# Nanobody design review: a bacterial HMA domain-containing protein

The target is a bacterial HMA domain-containing protein.

Target sequence: METHYKVSGMKCGGCVAKATEALSKLPGFVEARFDLAAKSALVKGSVGPQAVIRALRGAGYPAEWDGD

Starting nanobody, numbered sequentially rather than by an antibody scheme: QVQLQESGGGLVQAGGSLRLSCAASGRTYSINMTGWYRQAPGKEREFVATILDEGPTYYADSVKGRFTISRDNAKNTVYLQMNSLKPEDTAVYYCAADRNYILGPRGRAEYFAYWGQGTQVTVSS

Backbone model:
Amino acid sequence: METHYKVSGMKCGGCVAKATEALSKLPGFVEARFDLAAKSALVKGSVGPQAVIRALRGAGYPAEWDGD
Amino acid sequence: QVQLQESGGGLVQAGGSLRLSCAASGRTYSINMTGWYRQAPGKEREFVATILDEGPTYYADSVKGRFTISRDNAKNTVYLQMNSLKPEDTAVYYCAADRNYILGPRGRAEYFAYWGQGTQVTVSS
């Protein structure tokens, strides 16, 4: 299962590592793919969008589900 | 497009060292993540190490403390320094790269856009 998000405040690999550490606490998280230029994230795993948004927000990265 | 070419493989005795290089060419300014993977005969490809641009490095448990990944941005080259080599390290080593950052709990990703053709490392006992 893959879900897409708009994510702001991320500028480098260190931000990605911090965000991924927060996401890694979610049961069912597999991996995340970040495109910093597009301010987007694709999250792979059996994780709910609200849990992803909370984890990213808690790490300092405002996020919204990019579901259409 | 990005092309990746591995070099530096060869035959080495156990306890020895090798330095692998992954030279990138093409639109290399967009690469943000590079990793090393290996595949031994009859086994699945496995993660070895990864480096994030302006970020941390990650290693598989089996190579931690013996292998070091590093980057020379001026040469568009990523290195894997392999020390204290063991026969179990024998494999074809591949580098992979992406303009995105791709990270799981151990840096494992299936999902890199660019892959090299591989370089053979053989460690004799």
């Amino acid at each position: 299962m893959e879900t897409h998000y708009k994510v702001s405040g991320m500028k480098c690999g260190g931000c990605v590592a911090k965000a991924t550490e927060a996401l890694s606490k979610l049961p069912g998280f597999v991996e995340a793919r970040f495109d910093l230029a597009a301010k987007s994230a694709l999250v792979k795993g059996s994780v709910g969008p609200q849990a992803v948004i909370r984890a990213l927000r808690g790490a300092g990265y405002p996020a919204e589900w990019d579901g259409d | 497009q990005v092309q990746l070419q591995e070099s530096g493989g060869g035959l080495v005795q156990a306890g020895g060292s090798l330095r692998l290089s992954c030279a990138a060419s093409g639109r290399t300014y967009s690469i943000n993540m590079t990793g090393w993977y290996r595949q031994a005969p009859g086994k699945e490809r496995e993660f070895v190490a990864t480096i994030l641009d302006e970020g941390p490095t990650y290693y598989a448990d089996s190579v931690k403390g013996r292998f070091t990944i590093s980057r020379d941005n001026a040469k568009n080259t990523v290195y894997l320094q392999m020390n204290s080599l063991k026969p179990e390290d024998t494999a074809v080593y591949y580098c992979a790269a992406d303009r995105n950052y791709i990270l799981g709990p151990r840096g494992r990703a299936e999902y890199f856009a660019y892959w090299g053709q591989g370089t053979q490392v053989t460690v004799s006992s």

All structures and binding effects described here are predicted by computation, not measured.

## Round 1: Leu103Val

Predicted affinity following Leu103Val turns out far lower. In the starting design, which remains the baseline, this CDR3 leucine rests against target helix residues Val16 and Thr20 and shares a backbone hydrogen bond with target Ala32. The variant has no reliable pose; the shorter, beta-branched valine may fit the helix poorly.

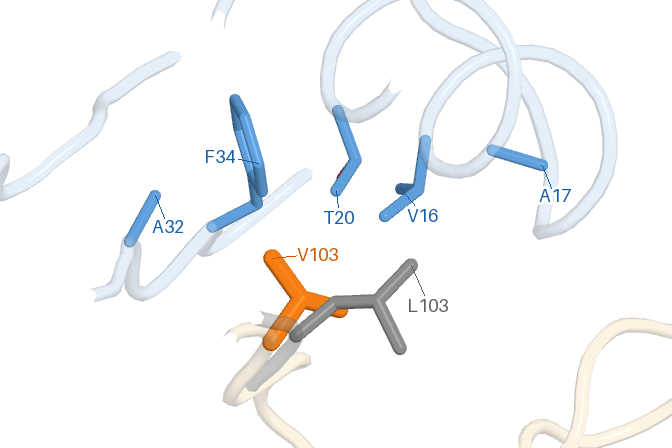
Leu103Val, with the old side chain gray, the new one orange, and target Val16, Thr20 and Ala32 blue. Only one of the repeated predictions is pictured each time, with dashes for its possible hydrogen bonds; the text goes by what most predictions agree on, which may be fewer bonds.

## Round 2: Gly104Lys

Where Gly104Lys is made, modelled affinity drops sharply. CDR3 Gly104 only brushes target Thr20, Phe29, Val30 and Glu31. The lysine variant cannot be placed with confidence, perhaps because there is little room for a side chain or the loop needs glycine's backbone freedom.

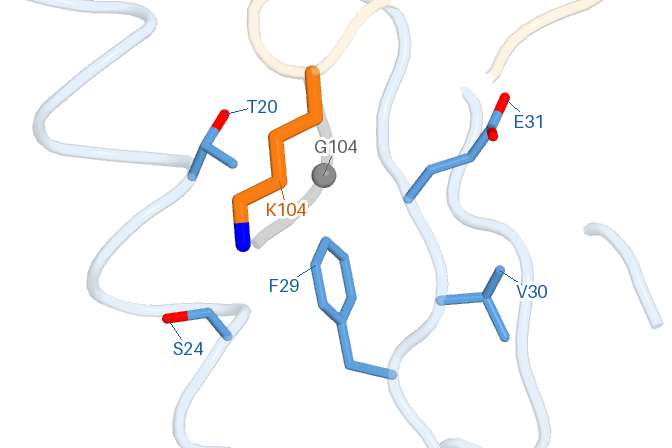
Gly104Lys beside target Thr20, Phe29, Val30 and Glu31.

## Round 3: Leu103Tyr

Modelling suggests that Leu103Tyr greatly loosens binding relative to the baseline. No dependable pose shows what replaces leucine's contacts with target Val16 and Thr20. With both a smaller and a larger residue disfavored, the site appears to select for shape.

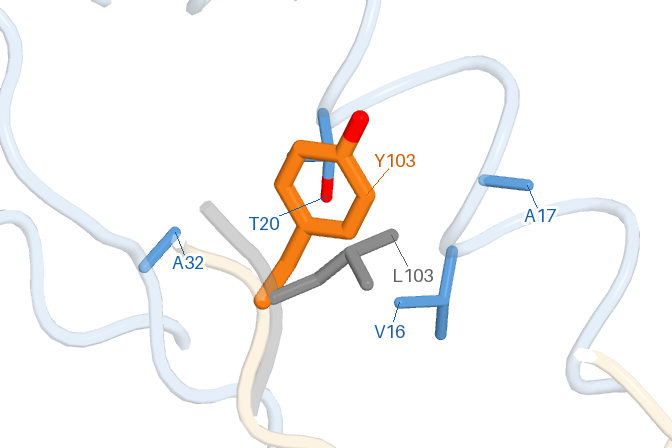
Leu103Tyr with target Val16, Ala17, Thr20 and Ala32.

## Round 4: Ala109Lys

Once Ala109Lys is introduced, the nanobody is predicted to be a weaker binder. CDR3 Ala109 grazes target Glu31, so lysine could in principle supply a complementary charge. The variant's placement is uncertain, however, and the contacts do not explain the loss.

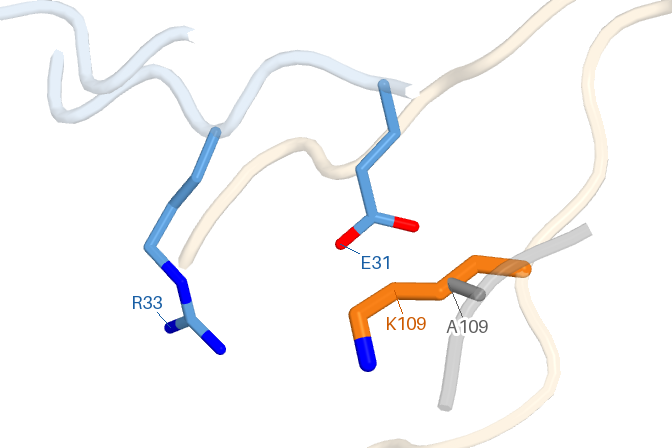
Ala109Lys near target Glu31 and Arg33.

## Round 5: Asn100His and Gly104Ile

Calculations indicate that Asn100His with Gly104Ile strongly disfavors complex formation. CDR3 Asn100 lies along target strand residues Arg33, Phe34 and Asp35, while binder Gly104 sits near target Phe29. Both mutations add bulk and no convincing pose results, but this round cannot separate their effects.

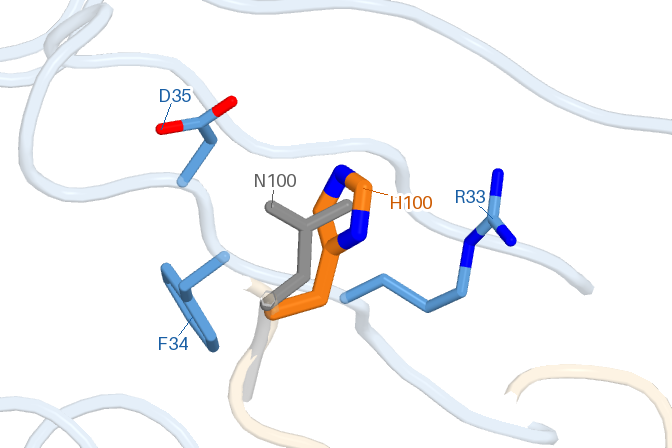
Asn100His with target Arg33, Phe34 and Asp35.

## Round 6: Pro56Ile

Computed affinity following Pro56Ile turns out higher, and this variant becomes the baseline. CDR2 Pro56 sits against target Ala17, whereas isoleucine only skims target Gly13 and Gly14. Elsewhere, binder Tyr111 gains contact with target Glu31 and Lys44, and binder Glu54 loses its backbone hydrogen bond with target Gly14. Since isoleucine touches so little, the benefit may come from the loops settling differently without proline's constraint.

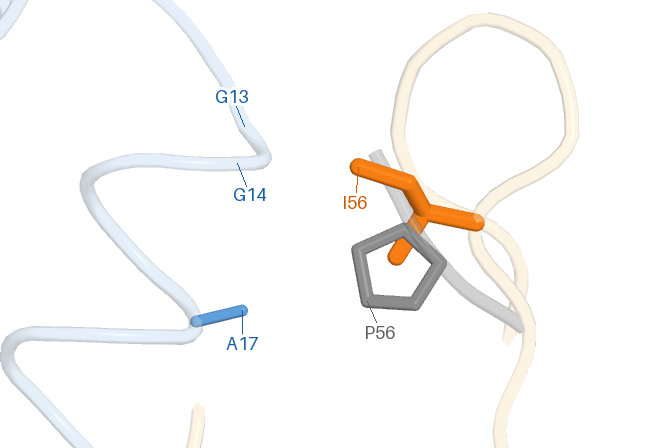
Pro56Ile beside target Gly13, Gly14 and Ala17.

## Round 7: Asp98Trp

Where Asp98Trp is made, predicted affinity falls steeply. CDR3 Asp98 forms a salt bridge with target Arg33. Tryptophan removes the charge and adds a large ring, and either could explain why the variant finds no trustworthy pose.

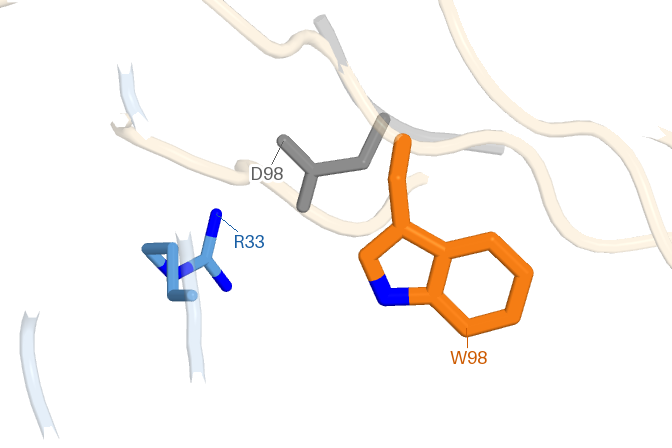
Asp98Trp, laid onto the baseline pose, with target Arg33.

## Round 8: Leu103Asn and Glu110Arg

Modelling suggests that Leu103Asn with Glu110Arg loosens binding greatly. In the baseline, binder Leu103 covers target Val16, Ala17 and Thr20, and the backbone of CDR3 Glu110 hydrogen-bonds to target Glu31. The variant's pose is unresolved. A polar amide plausibly suits that largely nonpolar patch poorly, though neither mutation is tested alone.

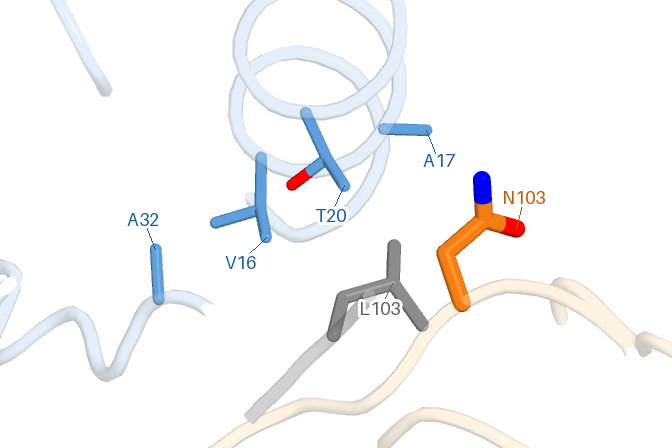
Leu103Asn, laid onto the baseline pose, with target Val16, Ala17, Thr20 and Ala32.

## Round 9: Tyr101Leu

Once Tyr101Leu is introduced, the nanobody is expected to bind far more weakly. CDR3 Tyr101 nestles against target Gly13, Val16 and Leu36 and pairs its backbone with that of target Phe34. Leucine yields no reliable complex, suggesting that hydrophobicity alone cannot replace the broad aromatic side chain.

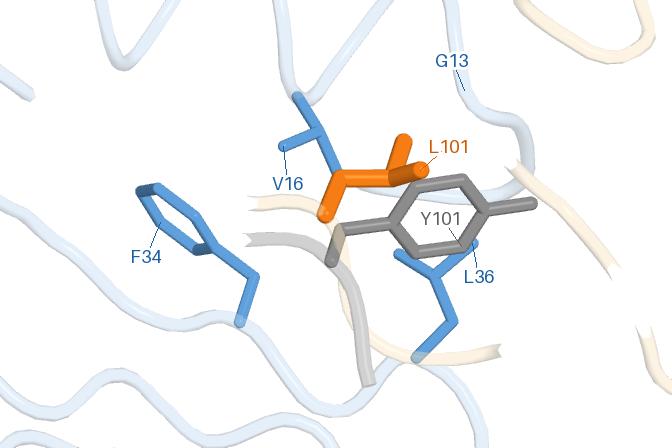
Tyr101Leu among target Gly13, Val16, Phe34 and Leu36.

## Round 10: Tyr111Asn

Calculations indicate that Tyr111Asn favors complex formation, and it joins Pro56Ile in the baseline. CDR3 Tyr111 leans on target Glu31 and Lys44. Asparagine gives up Lys44, keeps the Glu31 contact and the hydrogen bond from its own backbone to target Arg33, and adds a hydrogen bond to Glu31. A compact amide seems to suit this charged strand surface better than a ring.

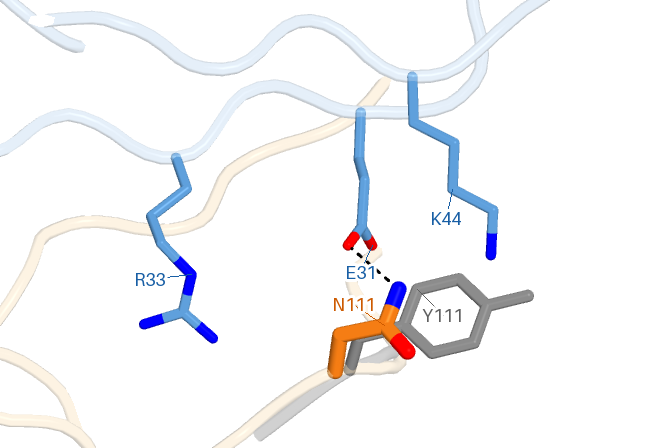
Tyr111Asn with target Glu31, Arg33 and Lys44.

## Round 11: Ile56Ser

Predicted affinity following Ile56Ser turns out much lower. Binder Ile56 has only glancing contact with target Gly13 and Gly14, and the serine variant cannot be placed reliably, so contacts explain little. Proline and isoleucine are both nonpolar and may support CDR2 in a way serine cannot.

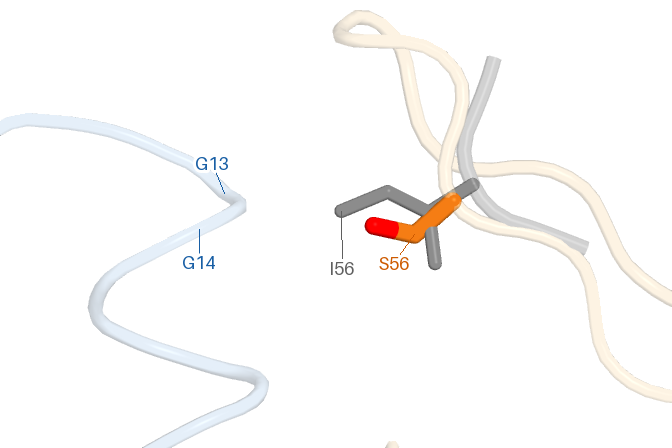
Ile56Ser near target Gly13 and Gly14.

## Round 12: Ile102Thr

Where Ile102Thr is made, computed affinity declines. CDR3 Ile102 lies against target Arg33; threonine instead hydrogen-bonds to it and contacts target Glu31. Binder Glu54 also gains a hydrogen bond to the target Gly14 backbone, but binder Asn100 and Leu103 lose their packing against target Phe34 and Val16, respectively. The added polar bonds apparently do not repay the lost packing.

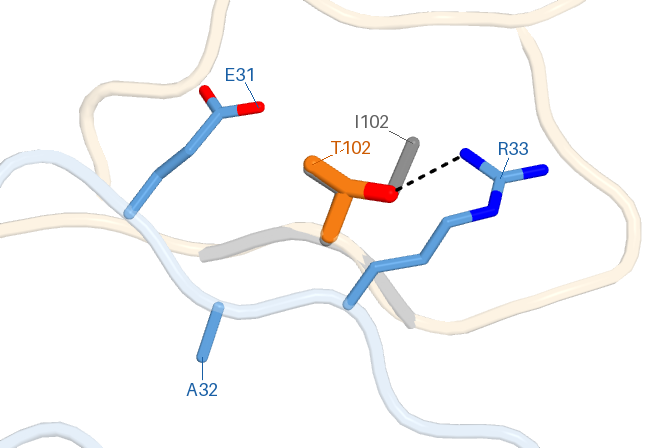
Ile102Thr alongside target Glu31, Ala32 and Arg33.

## Round 13: Gly104Ile

Modelling suggests that Gly104Ile alone greatly loosens binding relative to the baseline. Binder Gly104 lightly meets target Thr20, Ser24, Phe29, Val30 and Glu31, and isoleucine leaves the pose uncertain. As with lysine, crowding or backbone strain is a likely cause. This mutation could account for round 5, leaving the effect of Asn100His unknown.

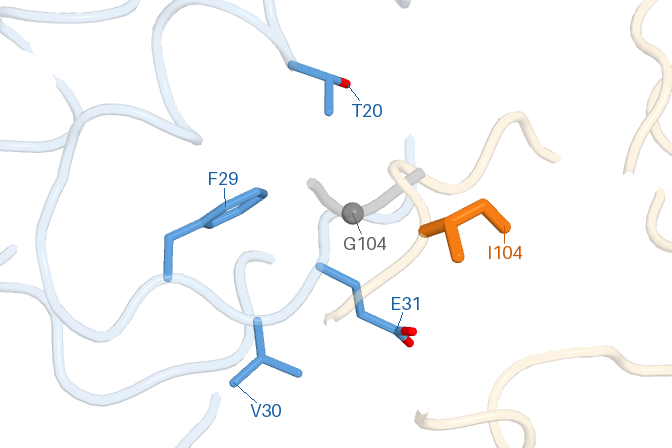
Gly104Ile, laid onto the baseline pose, with target Thr20, Phe29, Val30 and Glu31.

## Round 14: Tyr101Ala

Once Tyr101Ala is introduced, the nanobody becomes a much weaker binder in the predictions. No credible pose emerges, and a methyl group is unlikely to span target Gly13, Val16 and Leu36 as tyrosine does. Together with Tyr101Leu, this points to a need for tyrosine's size and shape, and possibly its hydroxyl.

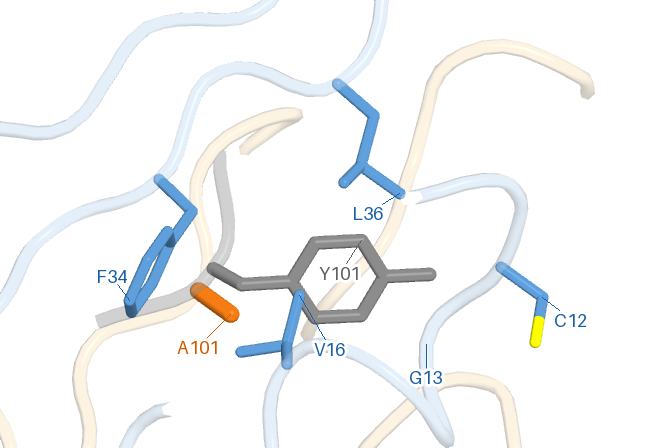
Tyr101Ala among target Gly13, Val16, Phe34 and Leu36.

## Round 15: Glu54Asp and Asn100Phe

Calculations indicate that Glu54Asp with Asn100Phe disfavors complex formation. CDR2 Glu54 hydrogen-bonds to the target Gly13 backbone; the shorter aspartate rests on Gly13 and bonds to the Gly14 backbone instead. Binder Phe100 keeps asparagine's contacts with target Arg33 and Asp35 but loses Phe34. The salt bridge from binder Asp98 to Arg33 also disappears, a plausible cost that cannot be assigned to either mutation.

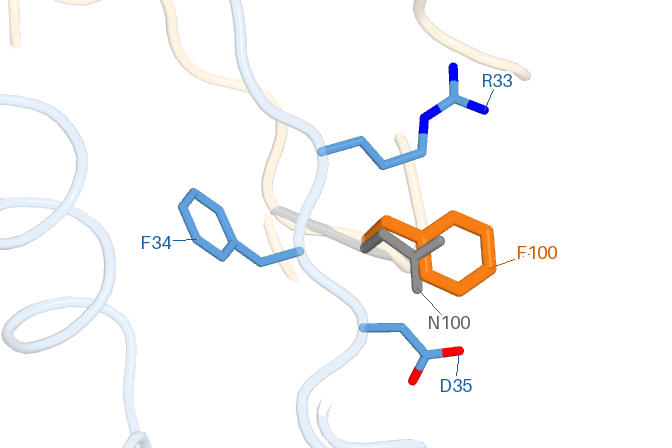
Asn100Phe with target Arg33, Phe34 and Asp35.

## Round 16: Tyr29Ser and Glu110Trp

Modelled affinity following Tyr29Ser and Glu110Trp turns out higher, and both enter the baseline. Binder position 29, in CDR1, has no lasting target contact before or after, and binder Trp110 keeps the bond from its backbone to target Glu31. Binder Glu54 gains a hydrogen bond to the target Gly14 backbone, while binder Leu103 loses its packing against target Val16. Removing a negative charge near Glu31 may help, but neither mutation can take the credit alone.

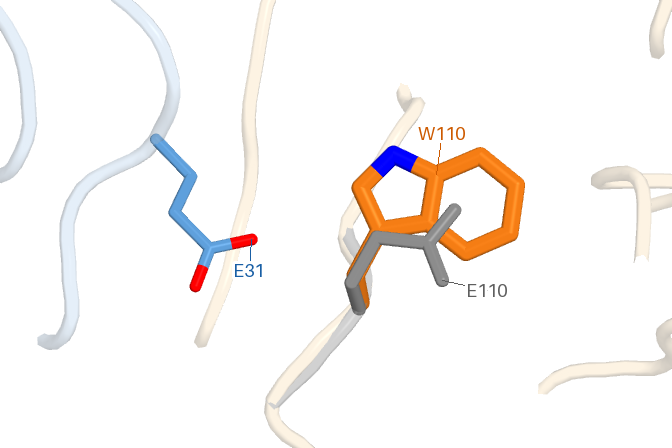
Glu110Trp beside target Glu31.

## The resulting design

The best design carries Tyr29Ser, Pro56Ile, Glu110Trp and Tyr111Asn. It is predicted to bind far better than the start, with moderate confidence in the modelled interface.

Final sequence: QVQLQESGGGLVQAGGSLRLSCAASGRTSSINMTGWYRQAPGKEREFVATILDEGITYYADSVKGRFTISRDNAKNTVYLQMNSLKPEDTAVYYCAADRNYILGPRGRAWNFAYWGQGTQVTVSS

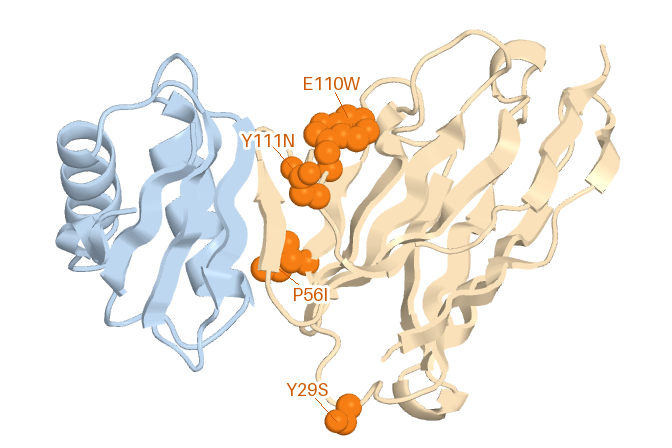
The whole final complex, with the target pale blue, the binder pale orange and side chains that differ from the start as orange spheres.

## What this target wants from a binder

The predictions favor an interface carried by CDR3, whose backbone pairs with target Ala32 and Phe34. They favor an acid at binder position 98 for target Arg33, tyrosine at 101 against target Gly13, Val16 and Leu36, nonpolar isoleucine at 102, leucine at 103 against the target helix, and glycine at 104. At 111, a small amide that bonds to target Glu31 is preferred to tyrosine.

In CDR2, isoleucine fares best of the residues tried at 56, and Glu54 reaches the backbone of target Gly13 and Gly14. Support for binder Ser29, Glu54, Asn100 and Trp110 is less direct, since these positions change only in paired mutations.

The predictions argue against bulk at binder position 104, resizing Leu103, shrinking Tyr101, tryptophan at 98, lysine at 109, and small polar residues at 56 or 102.